# Side-chain swaps in a minibinder against a putative pyridoxamine 5'-phosphate oxidase domain

The target was a pyridoxamine 5'-phosphate oxidase putative domain-containing protein from a Gammaproteobacteria bacterium.

Target: MVFNSRMDGSTSVDDLLTKVKLLLTSHNTISIASTQEKKVSAASVFYVSDTNLNIYFLSFDKSTHSKNIFKNRNIAATINKDVEDWSDIKGLQIKGYSEKLDMHQREEVLNRYKRKFKYLDQIINAPKNSNEQKIAEQFQTISVFVFTPIFLRLIDNSLGFGKKMELTRANGEWLRTS

Starting binder: SLTAKEAFFEALLFNDFEFEVDFDDDDDDLEDLLGSKIFNKFLKQVEKKFGVKFGPDDVKEHRKIWFGDDS

Predicted starting complex, target first:
């Protein structure tokens, strides 16, 4: 069933996905939540994304969220635009699955990171001191994780106060669920 | 010791910090979506962990790195 509301009722799935893609490509960090038994752990990390809405982030295998993901691939996340007034709030709430990528997929993601984050590219290619050299060395050993979204909630108060636009992935397709 | 910029990058690349993420409350969710609150909390955690201080110029630079292009 296709829904139309007063403020966002004309927004098709394709239009909503376009808004999500723009938000993903205009941001640099994602805050992820993962579970360990009865505890929730959260971390903020850099990310890059692709046109299929996959989100890639770097993490050491021994980090808390990496260990959690190995045991339970279900994670949640938020991406929030920098606004000072609640009437301008724009953000994305995400649920989905995360897993570690193999070594062949890793290199493409690292190249996307270097293109997206100019300061990181400079540190890796031309470290200025021993601290930057350490960061560059850690970058060489860090793992890549993919976060595959299955639920998206776009919040954009410029489209209507308190309006939430939700998409759920089913059978390879995105469907609007509110 | 790390400079403020090095600590910020190291924290985003290599560390995790415990903080609260709330996806399900209606009215309180709107305030939790102010990205500046998450960013400021992250900076305070980095200052504490690495013994650095972020002055106004550091905050301005790191905000651009965190949020990215606003156009």
């Amino acid at each position: 069933m296709v829904f139309n509301s007063r403020m966002d009722g004309s927004t098709s799935v394709d239009d909503l996905l376009t808004k999500v893609k723009l938000l993903l490509t205009s941001h640099n960090t994602i805050s992820i939540a993962s579970t360990q038994e009865k505890k929730v752990s959260a971390a903020s990390v850099f990310y890059v994304s692709d046109t299929n809405l996959n989100i890639y982030f770097l993490s050491f295998d021994k980090s808390t969220h990496s260990k959690n993901i190995f045991k339970n691939r279900n994670i949640a996340a938020t991406i929030n635009k920098d606004v000072e007034d609640w009437s301008d709030i724009k953000g994305l709430q995400i649920k989905g699955y995360s897993e570690k990528l193999d070594m062949h997929q890793r290199e493409e993601v690292l190249n996307r990171y270097k293109r997206k984050f100019k300061y990181l590219d400079q540190i890796i290619n031309a470290p200025k001191n021993s601290n930057e050299q350490k960061i560059a060395e850690q970058f060489q050993t860090i793992s890549v994780f993919v976060f595959t979204p299955i639920f998206l909630r776009l919040i954009d108060n410029s489209l209507g106060f308190g309006k939430k636009m939700e998409l759920t992935r089913a059978n390879g397709e995105w469907l609007r669920t509110s | 010791s790390l400079t403020a910029k090095e600590a910020f990058f190291e924290a985003l690349l290599f560390n995790d910090f415990e903080f609260e993420v709330d996806f399900d409350d209606d009215d309180d969710d709107l305030e939790d979506l102010l990205g500046s609150k998450i960013f400021n909390k992250f900076l305070k955690q980095v200052e504490k962990k690495f013994g650095v201080k972020f002055g106004p110029d550091d905050v301005k630079e790191h905000r651009k790195i965190w949020f990215g292009d606003d156009s």

Every structure and binding effect here was predicted by a model, not measured.

## Helices 1, 2 and 4

The first candidate made the swap E61D in binder helix 4, where E61 had no lasting target contact. It underperformed in silico. The model could not place it reliably, and the contacts did not explain why.

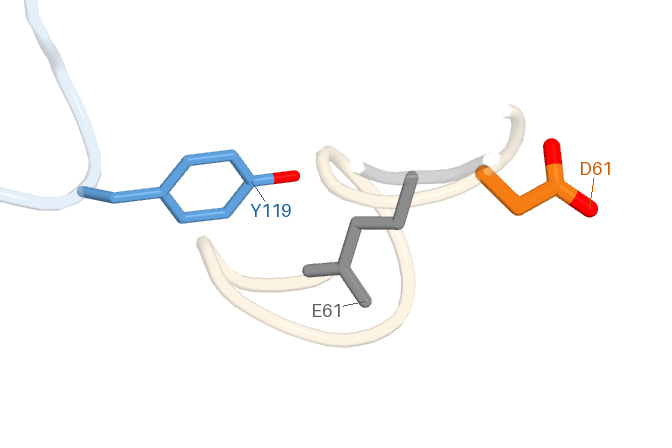
E61D overlaid on the earlier pose near target Y119, with the old side chain gray, the new one orange and target residues blue. These views use one predicted model apiece and draw its polar contacts as dashes; the discussion ignores those that don't recur across predictions.

L30A shortened a helix 2 leucine that grazed target I89 and N157. The prediction was essentially unchanged, so the swap was not kept. Alanine still brushed I89, and the leucine's bulk seemed dispensable.

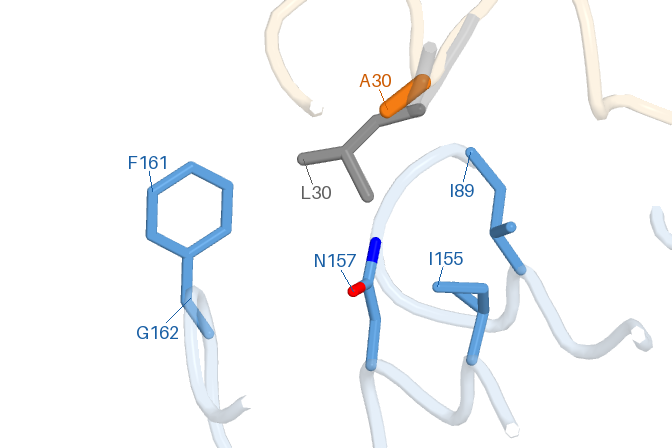
L30A with target I89, I155 and N157.

L12F enlarged a helix 1 residue resting against target T29, V45 and F46. A predicted loss followed. No dependable binding mode emerged, perhaps because the ring was too large for the space.

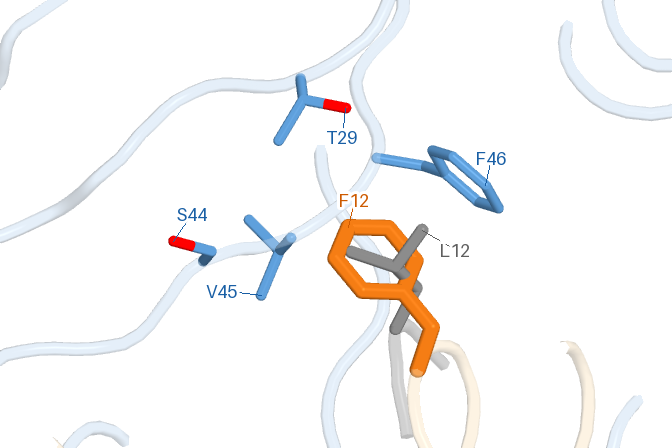
L12F with target T29, S44, V45 and F46.

Next, A11Y replaced a helix 1 alanine skimming target S44, and G68L a loop glycine skimming target S26 and N28. The pair underperformed in silico. Its placement was uncertain, and either larger side chain could have crowded the interface.

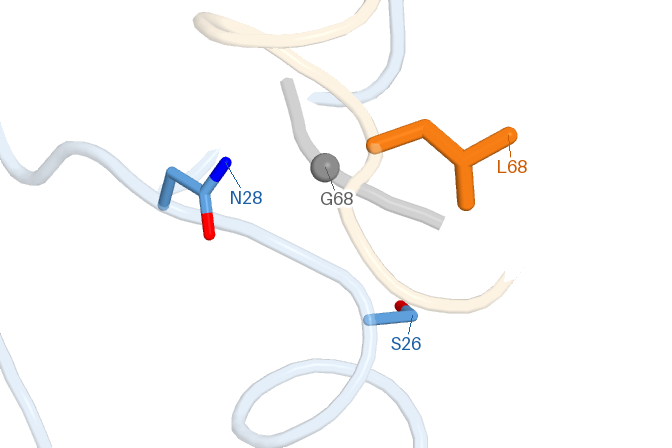
G68L with target S26 and N28.

W66H was paired with G68Q at that same glycine. In helix 4, W66 had lain against target T29 and S44, hydrogen bonding to T29 through backbone and side chain. This was another predicted loss, without a trustworthy pose. Histidine may have offered too little hydrophobic surface, or position 68 may have needed glycine's flexibility.

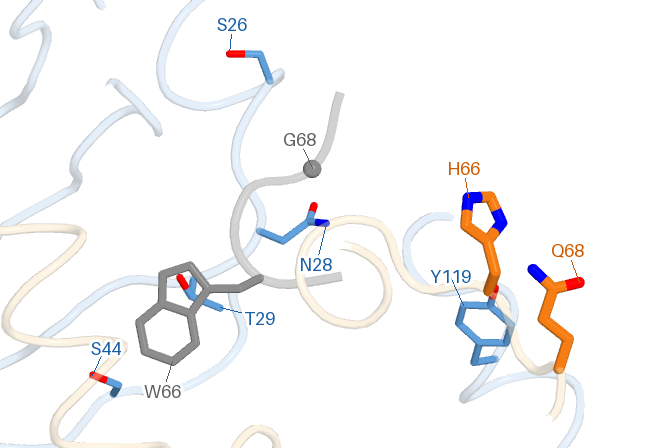
W66H and G68Q overlaid on the earlier pose with target S26, N28, T29 and S44.

L2M changed an N-terminal residue touching target N131, while D32L replaced a helix 2 aspartate with no persistent contact. The candidate outperformed the start in silico and became the best design so far. M2 stayed against N131, and the L32 backbone hydrogen bonded to target N80. Binder F9 and L13 reached target F117 and Y113, respectively, though binder L12 and W66 each lost a contact with T29. Helix 1 may have settled better among the aromatics, but neither swap was tested alone.

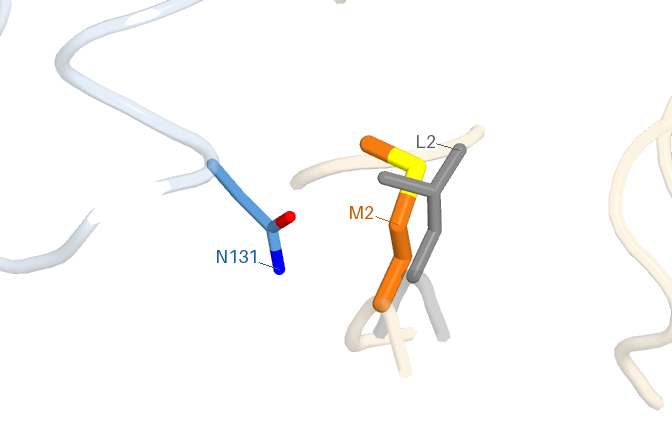
L2M with target N131.

## Helix 1 and the loop after it

F17R and F23I replaced loop phenylalanines, the first lightly touching target A42 and A43, the second target V40. The predicted loss was large. I23 sat against V40, while R17 found no stable partner. Trading a ring for a charge may have disturbed the loop, though the contacts explained little.

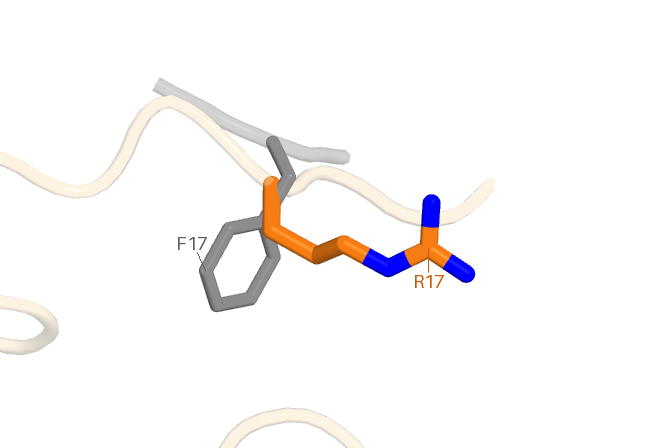
F17R, with no target residue close enough to draw.

F14L altered a helix 1 ring nestled among target F60, I135, Q138, F139 and I142. Alongside it, E18D shortened a loop residue touching target S41 and T64. Together they underperformed in silico. D18 hydrogen bonded to target S41 and H65, but L14 retained only F60 and Q138, and binder F9 lost target F117 and L120. Leucine probably underfilled this largely hydrophobic pocket.

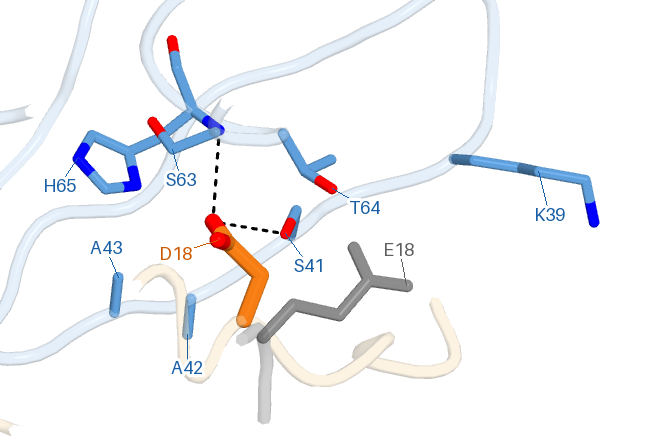
E18D with target S41, A42, T64 and H65.

L12A trimmed the leucine that now touched target V45 and F46 and shared a backbone hydrogen bond with F46. It gave a predicted gain and was carried forward. Alanine kept both the bond and the F46 contact, and binder F14 reached target L58, although W66 lost a backbone bond to target T29. Given the loss with phenylalanine, a small residue here probably let helix 1 sit closer.

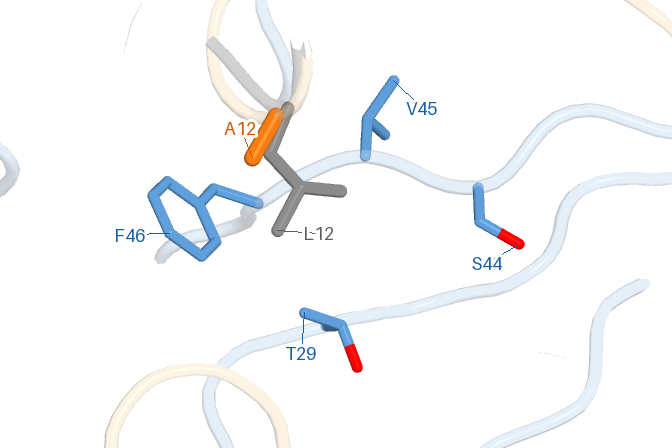
L12A with target T29, S44, V45 and F46.

F23V shrank the loop ring now resting on target V40, and F42H replaced a helix 3 residue grazing target S44. The outcome was a predicted loss. V23 only brushed target K38 and V40, H42 held no contact, and binder L34 left target I89. Reduced hydrophobic coverage was a plausible cause.

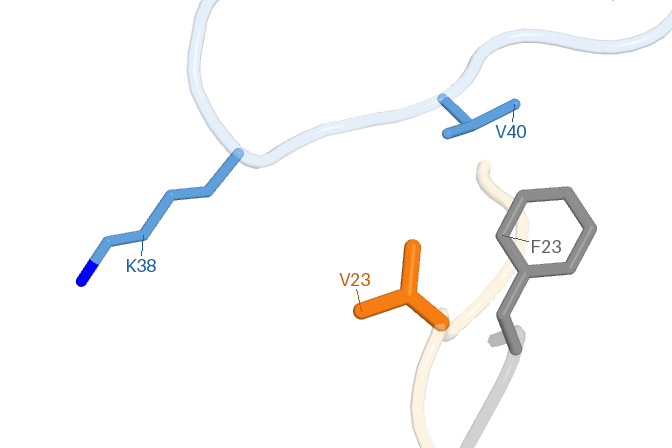
F23V with target K38 and V40.

A12N, at the alanine beside target F46, was combined with F14L in the pocket around target F60. This candidate badly underperformed in silico. N12 touched F46 but lacked the backbone bond, L14 again kept only F60 and Q138, and binder L13 lost target F46 and Y113. Despite new contacts from binder E10 and N15, helix 1 appeared less well seated.

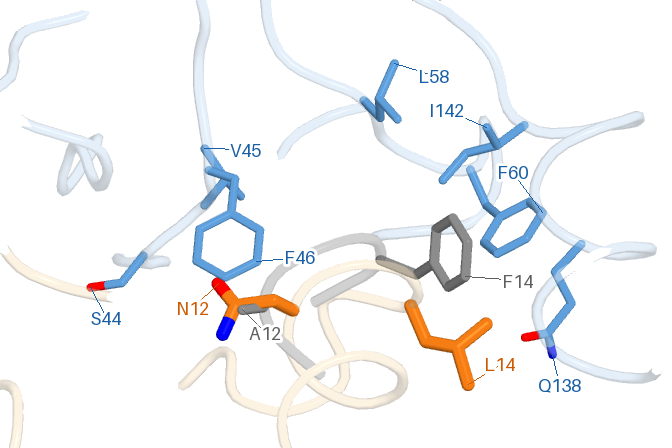
F14L and A12N with target F46, L58, F60 and Q138.

Another candidate joined F14L, in the same pocket, with F42E at the ring near target S44. It brought a large predicted loss. The model found no reliable arrangement, possibly reflecting an underfilled pocket, a charge unsettling helix 3, or both.

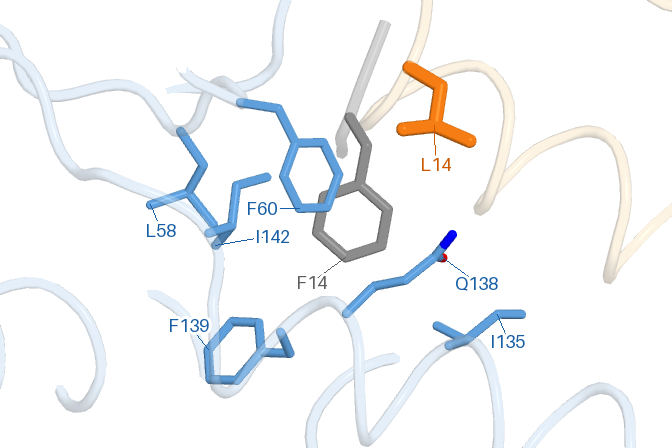
F14L with target L58, F60, I135, Q138, F139 and I142.

In helix 1, F8Y added a hydroxyl to a ring against target F46, and E10N replaced a glutamate against target I135. The pair underperformed in silico by a wide margin. Both contacts survived, and N10 hydrogen bonded to target Q138. However, binder F14, L32 and L33 lost target L58, N80 and I89, respectively. Asparagine's poor helix propensity or the cost of desolvating the hydroxyl may have contributed.

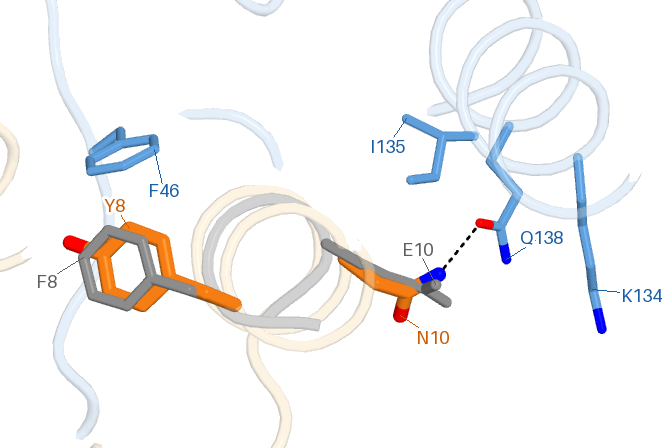
E10N and F8Y with target F46, K134, I135 and Q138.

## The loops and helices 2 and 4

E18D returned, this time with W66F. Binder E18 had touched target T64 and hydrogen bonded to H65, while W66 lay against target T29 and S44, bonding to T29. The candidate outperformed the best design so far in silico, and both swaps were kept. D18 preserved the H65 bonds and added target A42, and binder D16 reached target F60 and S63. F66 kept its packing and regained a backbone bond to T29 while giving up the side-chain one. The smaller residues may have fitted more snugly, though the credit could not be divided. This also pointed toward F14L as the cause of the earlier loss with E18D.

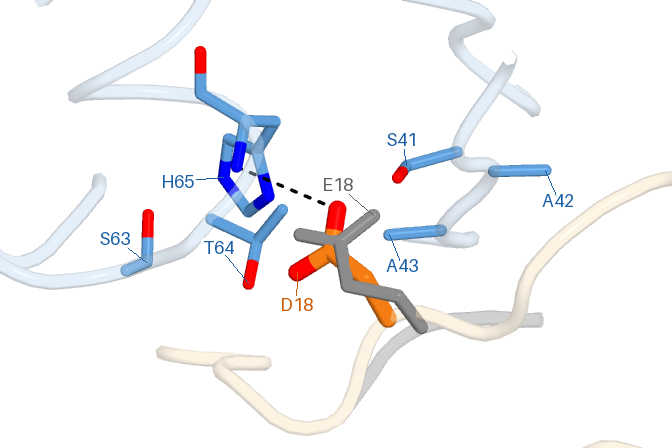
E18D with target A42, S63, T64 and H65.

D28E in helix 2 and S71N at the C-terminus changed residues with no sustained target contact. There was no appreciable predicted change, and neither was retained. The new side chains also stayed clear of the target, which probably explained the indifference.

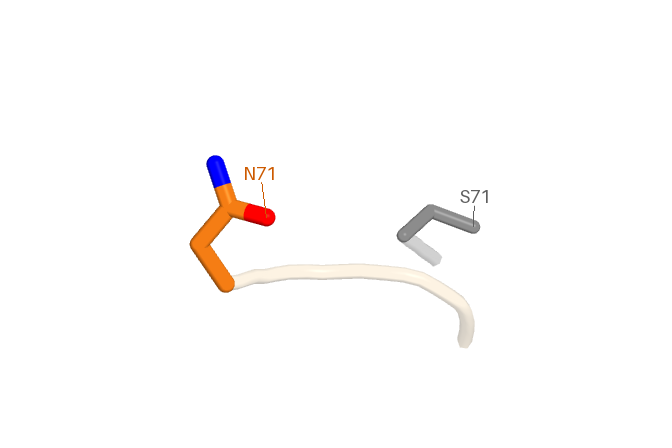
S71N with the old binder overlaid on the new pose and no target residue close enough to draw.

## The interface as a whole

The best design carried L2M, L12A, E18D, D32L and W66F. It showed a large predicted gain over the start, with a confidently modelled interface.

Final binder: SMTAKEAFFEAALFNDFDFEVDFDDDDDDLELLLGSKIFNKFLKQVEKKFGVKFGPDDVKEHRKIFFGDDS

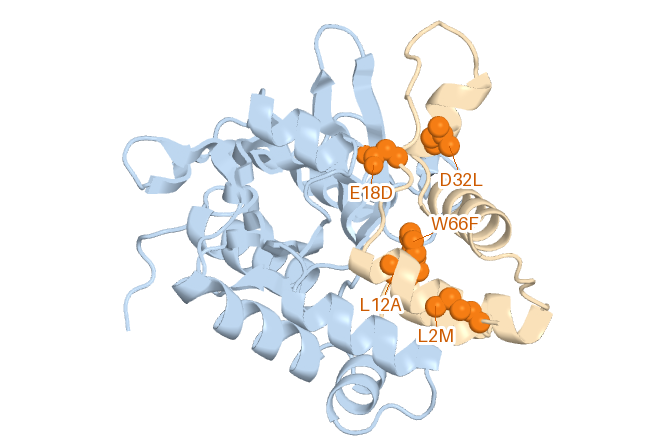
The final complex, with the target pale blue, the binder pale orange and changed side chains as orange spheres.

The predictions favored a hydrophobic face on binder helix 1, with F8, F9 and L13 around target F46, small A12 bonding to its backbone, and F14 filling the pocket lined by target L58, F60, I135, F139 and I142. Beyond that helix, they favored a short acidic residue at binder 18 beside target H65, and phenylalanines at binder 23 and 66 against target V40 and T29. Backbone bonds to target N28, T29, V40 and A42 and salt bridges from binder R63 and D69 to target D82 and K81 rounded out the modelled interface.

The clearest thing to avoid was a bulky ring at binder 12. Leucine at 14, polar residues at 42, replacements for G68, F17R and the F8Y/E10N pair also accompanied predicted losses, but only in combined swaps. Even the conservative E61D underperformed in silico, so a lack of target contact did not guarantee that a position was free to change.